Student: One leucine near the target's C-terminus has three binder side chains resting against it. The target is a fibronectin type III-like domain-containing protein from Phocaeicola coprophilus.

Its sequence is: MASKGEVLVSCMLKNTGDVKGAEVVQLYVRDKISSVTTPVKALKGFSKVELNPGESRKVTLVLKKDDLKLWNAAMDFVLEPGDFEVFVGASVEDIRLKGNFKVE

The starting minibinder is: GLEFNDALILMILERDDDGNPVAGTLVFLAIDDDGREWLISVDFRYDSSKRVFDVTRLSTELPLSDENRRRAIEFARKFIASN

Here is the predicted structure of the unmutated complex.
């Protein structure tokens, strides 16, 4: 990912139930290898909307360069080169889309 | 037949000086006749000589006929061009 790169998530949420309720999209990122962070998925965005039965709504989430930055040992807030995984779903246990990208 | 879902991840890995996308990856879902969802990942790059987005790689576990591969590529190119 170059300095002007970004990740756009777009999906259609639908309430398939019989009552009005909340539907959710969550965006997680995992830095596979980093100098200072853990290897777990980190929640970087979400959208929660209330939908009537049968209602659909388009939801967009954006992950920007700043969302991937960390404080390094020199105390600079930087985006380190590395391999990242992106996960999209209703919860950390219910992932429907995933992808990989590299920062160079 | 095979259908394509508008639930997707568009990763723009490179933009030009004017902010136009030039390289990236699109991940989307194909839905087969049984209703199963399959991830399709498409790498793309803008070809300035032809002024189109070229698909440089398509990756999926779904066995694709030549026709469905072409349909997946065309779906990806249309989405990328509209964004």
């Amino acid at each position: 990912m170059a300095s002007k790169g970004e990740v756009l998530v777009s999906c259609m949420l639908k309430n398939t139930g019989d009552v009005k309720g909340a539907e959710v999209v969550q965006l997680y990122v995992r830095d596979k290898i980093s100098s200072v962070t853990t290897p777990v998925k980190a929640l970087k965005g979400f959208s929660k909307v209330e939908l009537n039965p049968g209602e659909s709504r388009k939801v967009t989430l954006v992950l920007k360069k700043d969302d991937l930055k960390l404080w390094n040992a020199a105390m600079d807030f930087v985006l380190e080169p590395g391999d990242f995984e992106v996960f999209v779903g209703a919860s950390v246990e219910d992932i429907r889309l995933k992808g990989n990208f590299k920062v160079e | 037949g095979l259908e394509f879902n508008d639930a997707l991840i568009l990763m723009i890995l490179e933009r030009d000086d004017d902010g136009n996308p030039v390289a990236g990856t699109l991940v989307f879902l194909a839905i087969d006749d049984d209703g199963r969802e399959w991830l399709i990942s498409v790498d793309f790059r803008y070809d300035s000589s032809k002024r189109v987005f070229d698909v440089t790689r398509l990756s999926t576990e779904l066995p694709l006929s030549d026709e469905n591969r072409r349909r997946a590529i065309e779906f990806a190119r249309k989405f990328i061009a509209s964004n």

Tutor: That is target L97, touched by binder I9, L29 and L39, while the binder's second strand pairs with target E6, L8 and S10. All structures and effects here come from a structural model, so they are likely but experimentally untested.

Student: Binder I9 touches target V9, V88, L97 and K98; binder L13 touches target M1 and pairs with A2. What do I9R and L13A do together?

Tutor: This mutant is predicted to bind much more weakly, with no reliable placement. Burying arginine's charge may be costly, but either mutation could be responsible.

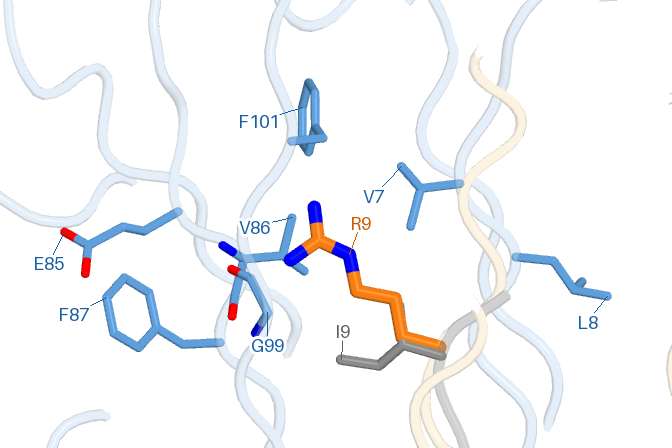
I9R laid onto the earlier pose, with the old side chain gray, the new orange, and target residues including V86 and F101 blue. Dashes in these pictures mark polar contacts in a single prediction; only those that persist from model to model count as bonds in the text.

Student: Binder A7 contacts target C11, and binder D17 grazes target K4. What about A7L with D17R?

Tutor: The pair is predicted to bind much more tightly and becomes the working design. L7 reaches target L97 and K98, probably burying more nonpolar surface; R17 makes no lasting contact. The binder shifts, bringing its L2 against target L13, N15 and G21, while its L8 and I9 give up some packing.

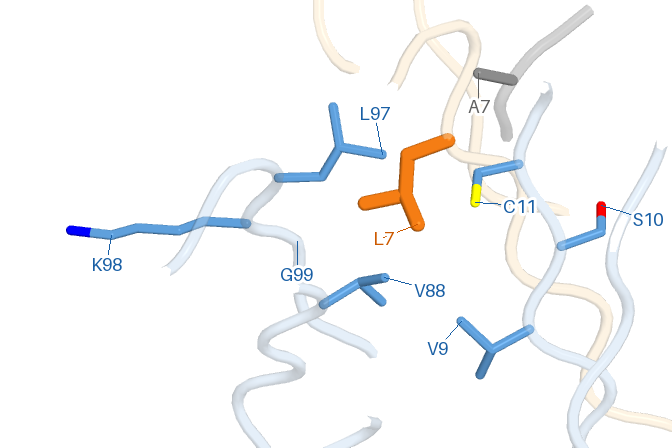
A7L near target C11, L97 and K98.

Student: Binder L10 lies against target L8 and hydrogen-bonds to its backbone. How does L10I fare?

Tutor: It is predicted to bind much more weakly. Both contacts survive, although binder M11 loses target K102. The contacts hardly explain so large a drop.

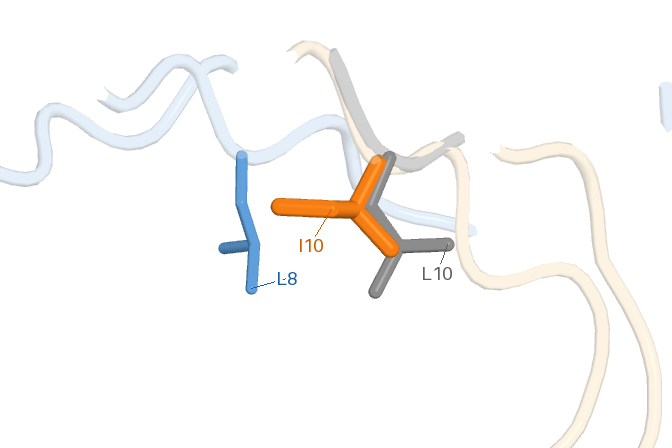
L10I beside target L8.

Student: And I12G? Binder I12 pairs with target E6 and touches target L8.

Tutor: The mutant is predicted to bind far more weakly. G12 only brushes target G5 and E6, the backbone bond disappears, and binder M11 loses target K102. Glycine's flexibility probably frays the strand.

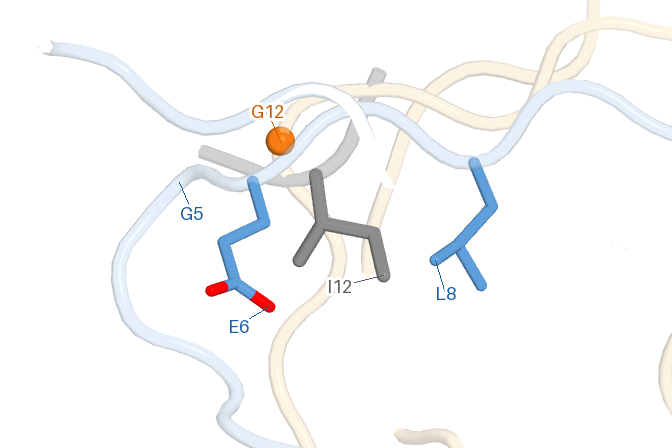
I12G with target G5, E6 and L8.

Student: Binder L7 sits against target L97 and K98. What happens with L7A?

Tutor: With alanine back, the design is predicted to bind much more weakly and has no dependable pose. R17 is still present, so leucine likely supplies the earlier gain.

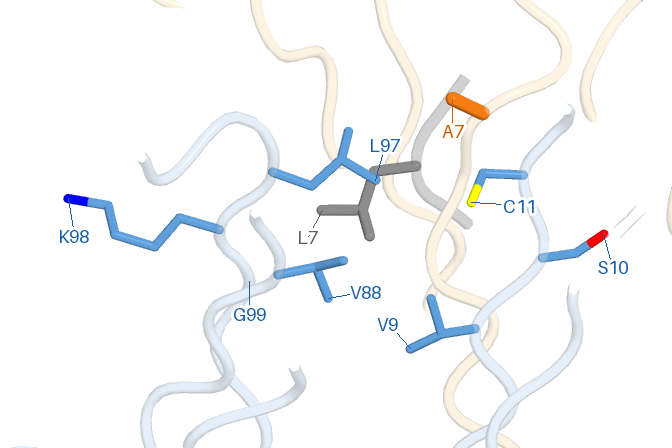
L7A near target V9, L97 and K98.

Student: Binder L2 nestles among target L13, N15, G21, A22, E23 and L51, with a backbone bond to R96. What if L2V accompanies I12R, at the position touching target E6 and L8?

Tutor: That combination is predicted to bind far more weakly, and its placement is uncertain. Valine may be too short for the pocket, though arginine could also contribute.

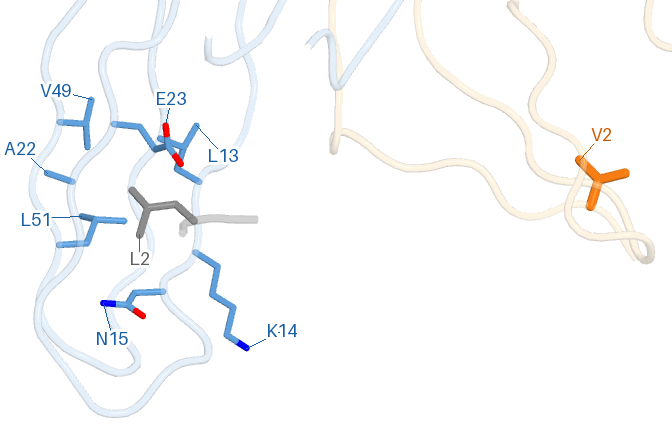
L2V overlaid on the earlier pose, near target L13, A22 and L51.

Student: Binder N5 and L8 pair with the backbones of target M12 and S10, respectively. What do N5L and L8I change?

Tutor: Predicted binding is about the same, so neither is kept. Both bonds persist, though packing of binder D6 on target M12 and binder I9 on target V9 is lost. Working through the backbone may give these positions some latitude.

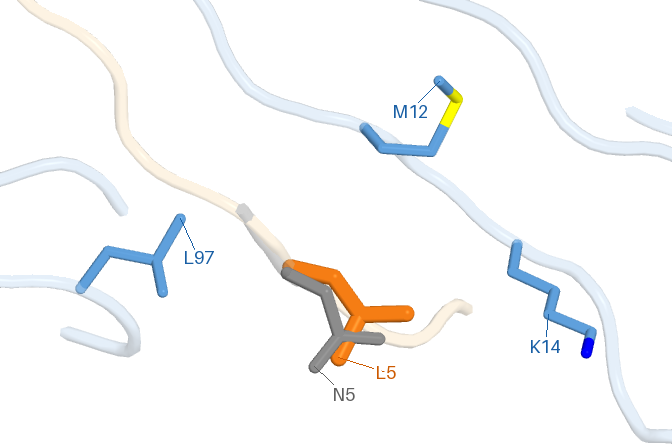
N5L with target M12, K14 and L97.

Student: Back at binder I12, beside target E6 and L8, what about I12V?

Tutor: It is predicted to bind about as tightly, and isoleucine stays. Valine keeps the bond to target E6 without touching L8. Taken with glycine, this suggests that holding the strand's shape matters more than that packing.

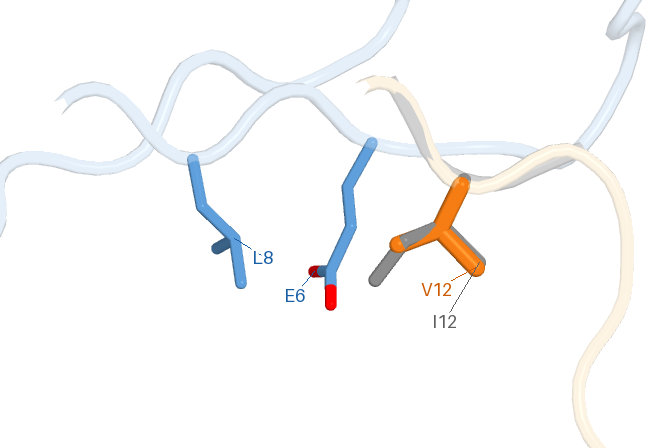
I12V beside target E6 and L8.

Student: Binder I9 now contacts target V9, V86, G99, N100 and F101, while binder L10 meets target L8. How do I9L and L10M do?

Tutor: This mutant is predicted to bind much more weakly, with no trustworthy pose. Both residues remain hydrophobic, so shape probably matters at one or both positions.

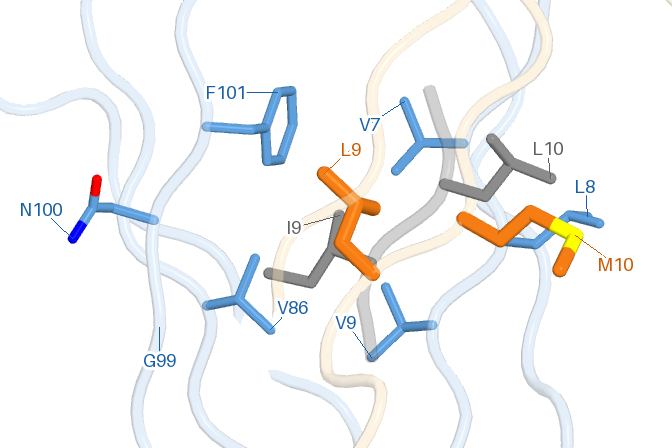
I9L and L10M laid onto the earlier pose, near target L8, V9 and F101.

Student: Suppose that same I9 changes along with binder L8, the partner of target S10: L8N and I9T?

Tutor: The design is predicted to bind far more weakly and cannot be placed reliably. Threonine's hydroxyl may suit the nonpolar patch poorly, but its effect isn't isolated.

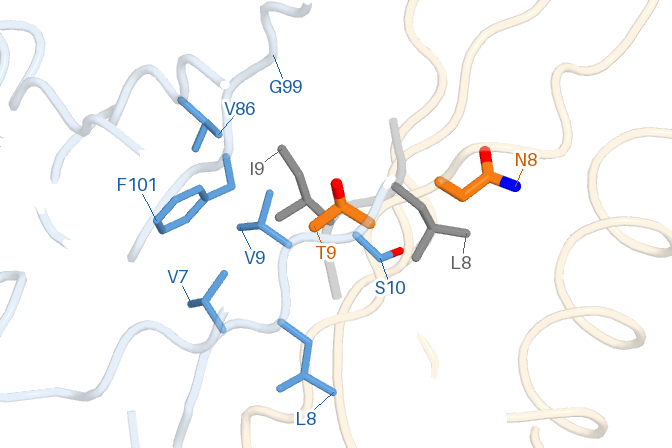
I9T and L8N overlaid on the earlier pose, near target V9, S10 and V86.

Student: Binder D6 touches target M12, and binder L2 fills the pocket by target L13. What about L2V with D6Y?

Tutor: The mutant is predicted to bind much more weakly, without a settled pose. L2V is common to two such losses, which casts suspicion on it, though it never appears alone.

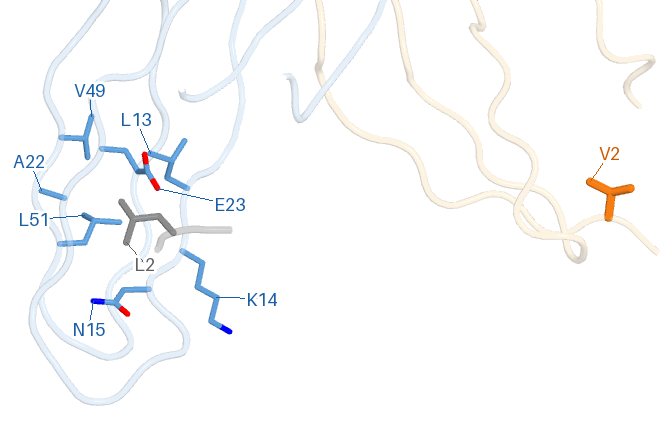
L2V laid onto the earlier pose, among target L13, N15 and E23.

Student: What does L7I do where binder L7 meets target L97 and K98?

Tutor: It is predicted to bind more tightly and becomes the working design. I7 keeps both contacts and adds target V9, so its branching seems to fit this hydrophobic patch better.

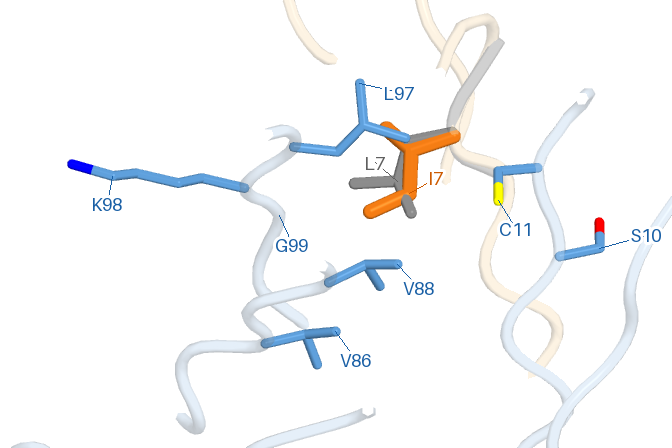
L7I near target V88, L97 and K98.

Student: And L2M with L10F, in the pocket by target L13 and against target L8, respectively?

Tutor: This pair is predicted to bind more tightly, and both join the working design. Each keeps its predecessor's contacts, while binder G1 gains hydrogen bonds to target T16. Flexible methionine or the broad aromatic ring may fit more snugly; the credit can't be divided.

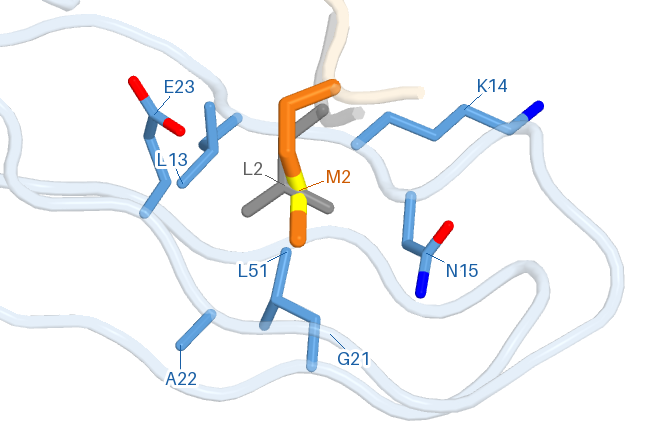
L2M among target L13, N15, A22 and L51.

Student: Binder F4 touches target L13, E23, V25, V88, G89, R96 and L97. What about F4R together with I9V, beside target V9 and F101?

Tutor: That mutant is predicted to bind far more weakly, with no clear placement. Arginine brings charge into a largely nonpolar site and valine shortens a packed side chain; either could hurt.

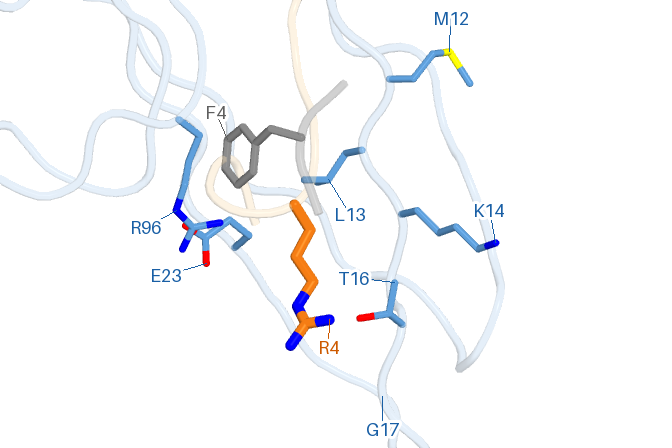
F4R overlaid on the earlier pose, near target L13, E23 and R96.

Student: Binder M2 and F4 both touch target L13 and E23. How do M2Q and F4I fare?

Tutor: With both, the binder is predicted to bind much more weakly, and its pose is unresolved. Added polarity, loss of the ring, or both may spoil the packing.

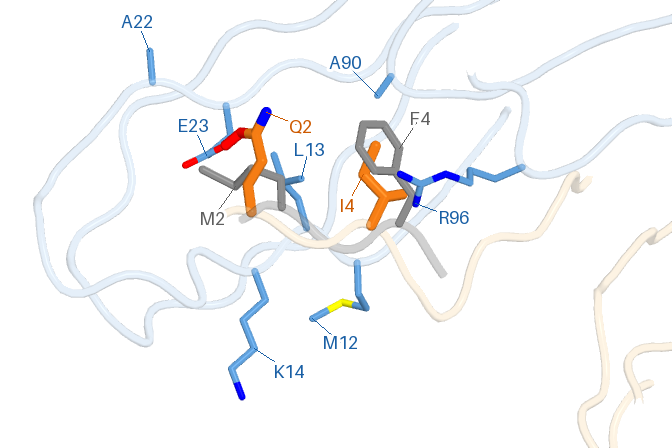
F4I and M2Q near target L13, E23 and R96.

Student: Binder G1 hydrogen-bonds to target T16, and binder L8 to target S10. What follows from G1M and L8N?

Tutor: The mutant is predicted to bind more weakly. Those bonds remain and the methionine adds contact with target G17, so the contacts don't explain it. Asparagine's lower preference for strands might contribute.

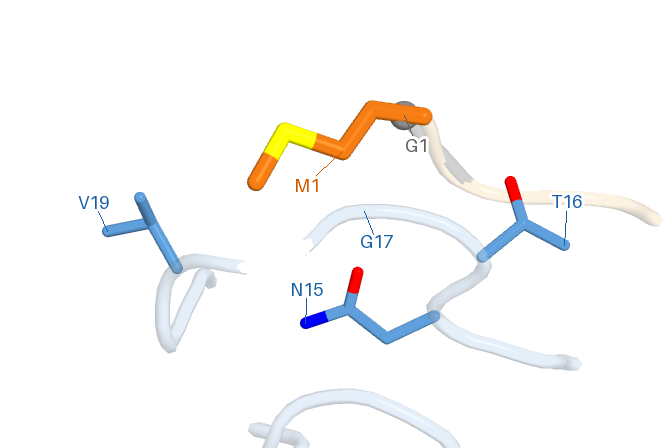
G1M beside target T16 and G17.

Student: Binder R15 forms a salt bridge with target E6. What if R15A accompanies L8A, opposite target S10?

Tutor: It is predicted to bind much more weakly, with no reliable pose. Losing the charge pair, a strand-favoring side chain, or both could account for that.

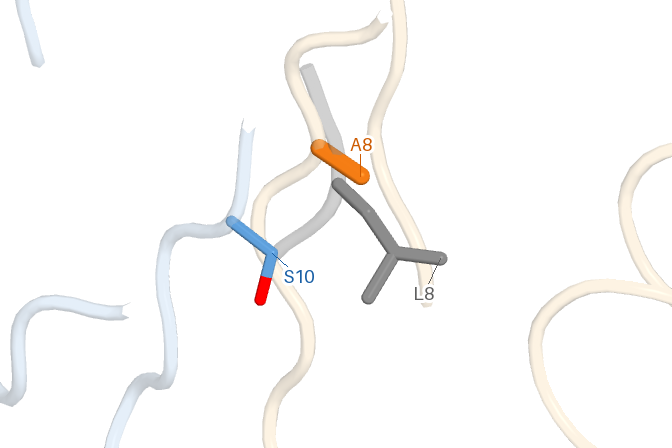
L8A beside target S10.

Student: Which design comes out best overall?

Tutor: The working design carrying L2M, A7I, L10F and D17R. It has a confidently modelled interface and is predicted to bind much more tightly than the start.

Its sequence is: GMEFNDILIFMILERDRDGNPVAGTLVFLAIDDDGREWLISVDFRYDSSKRVFDVTRLSTELPLSDENRRRAIEFARKFIASN

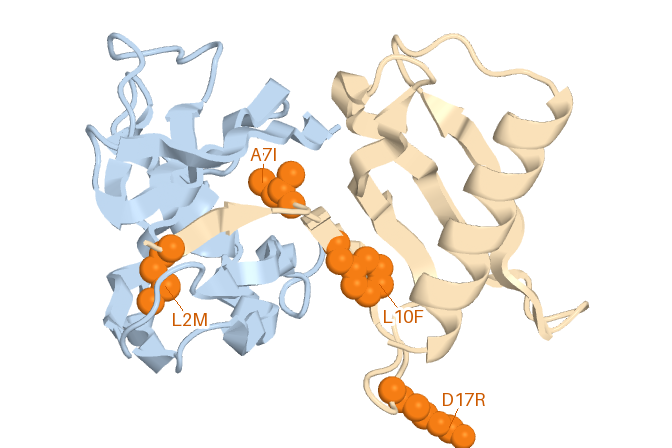
The final complex, with the target pale blue, the binder pale orange, and side chains differing from the start as orange spheres.

Student: So what does this target want from a binder?

Tutor: The predictions favor backbone pairing along target E6, L8, S10, M12, K14 and T16, anchored by well-fitted hydrophobic side chains. On the binder, that means methionine or leucine at 2 and phenylalanine at 4 around target L13, isoleucine at 7 against target V9 and L97, and isoleucine at 9 by target V86 and F101. They also favor phenylalanine or leucine at binder position 10, isoleucine or valine at 12, and probably R15 opposite target E6.

Single mutations argue against alanine at 7, isoleucine at 10 and glycine at 12. Less directly, paired mutations argue against smaller, polar or charged side chains at 2, 4 and 9.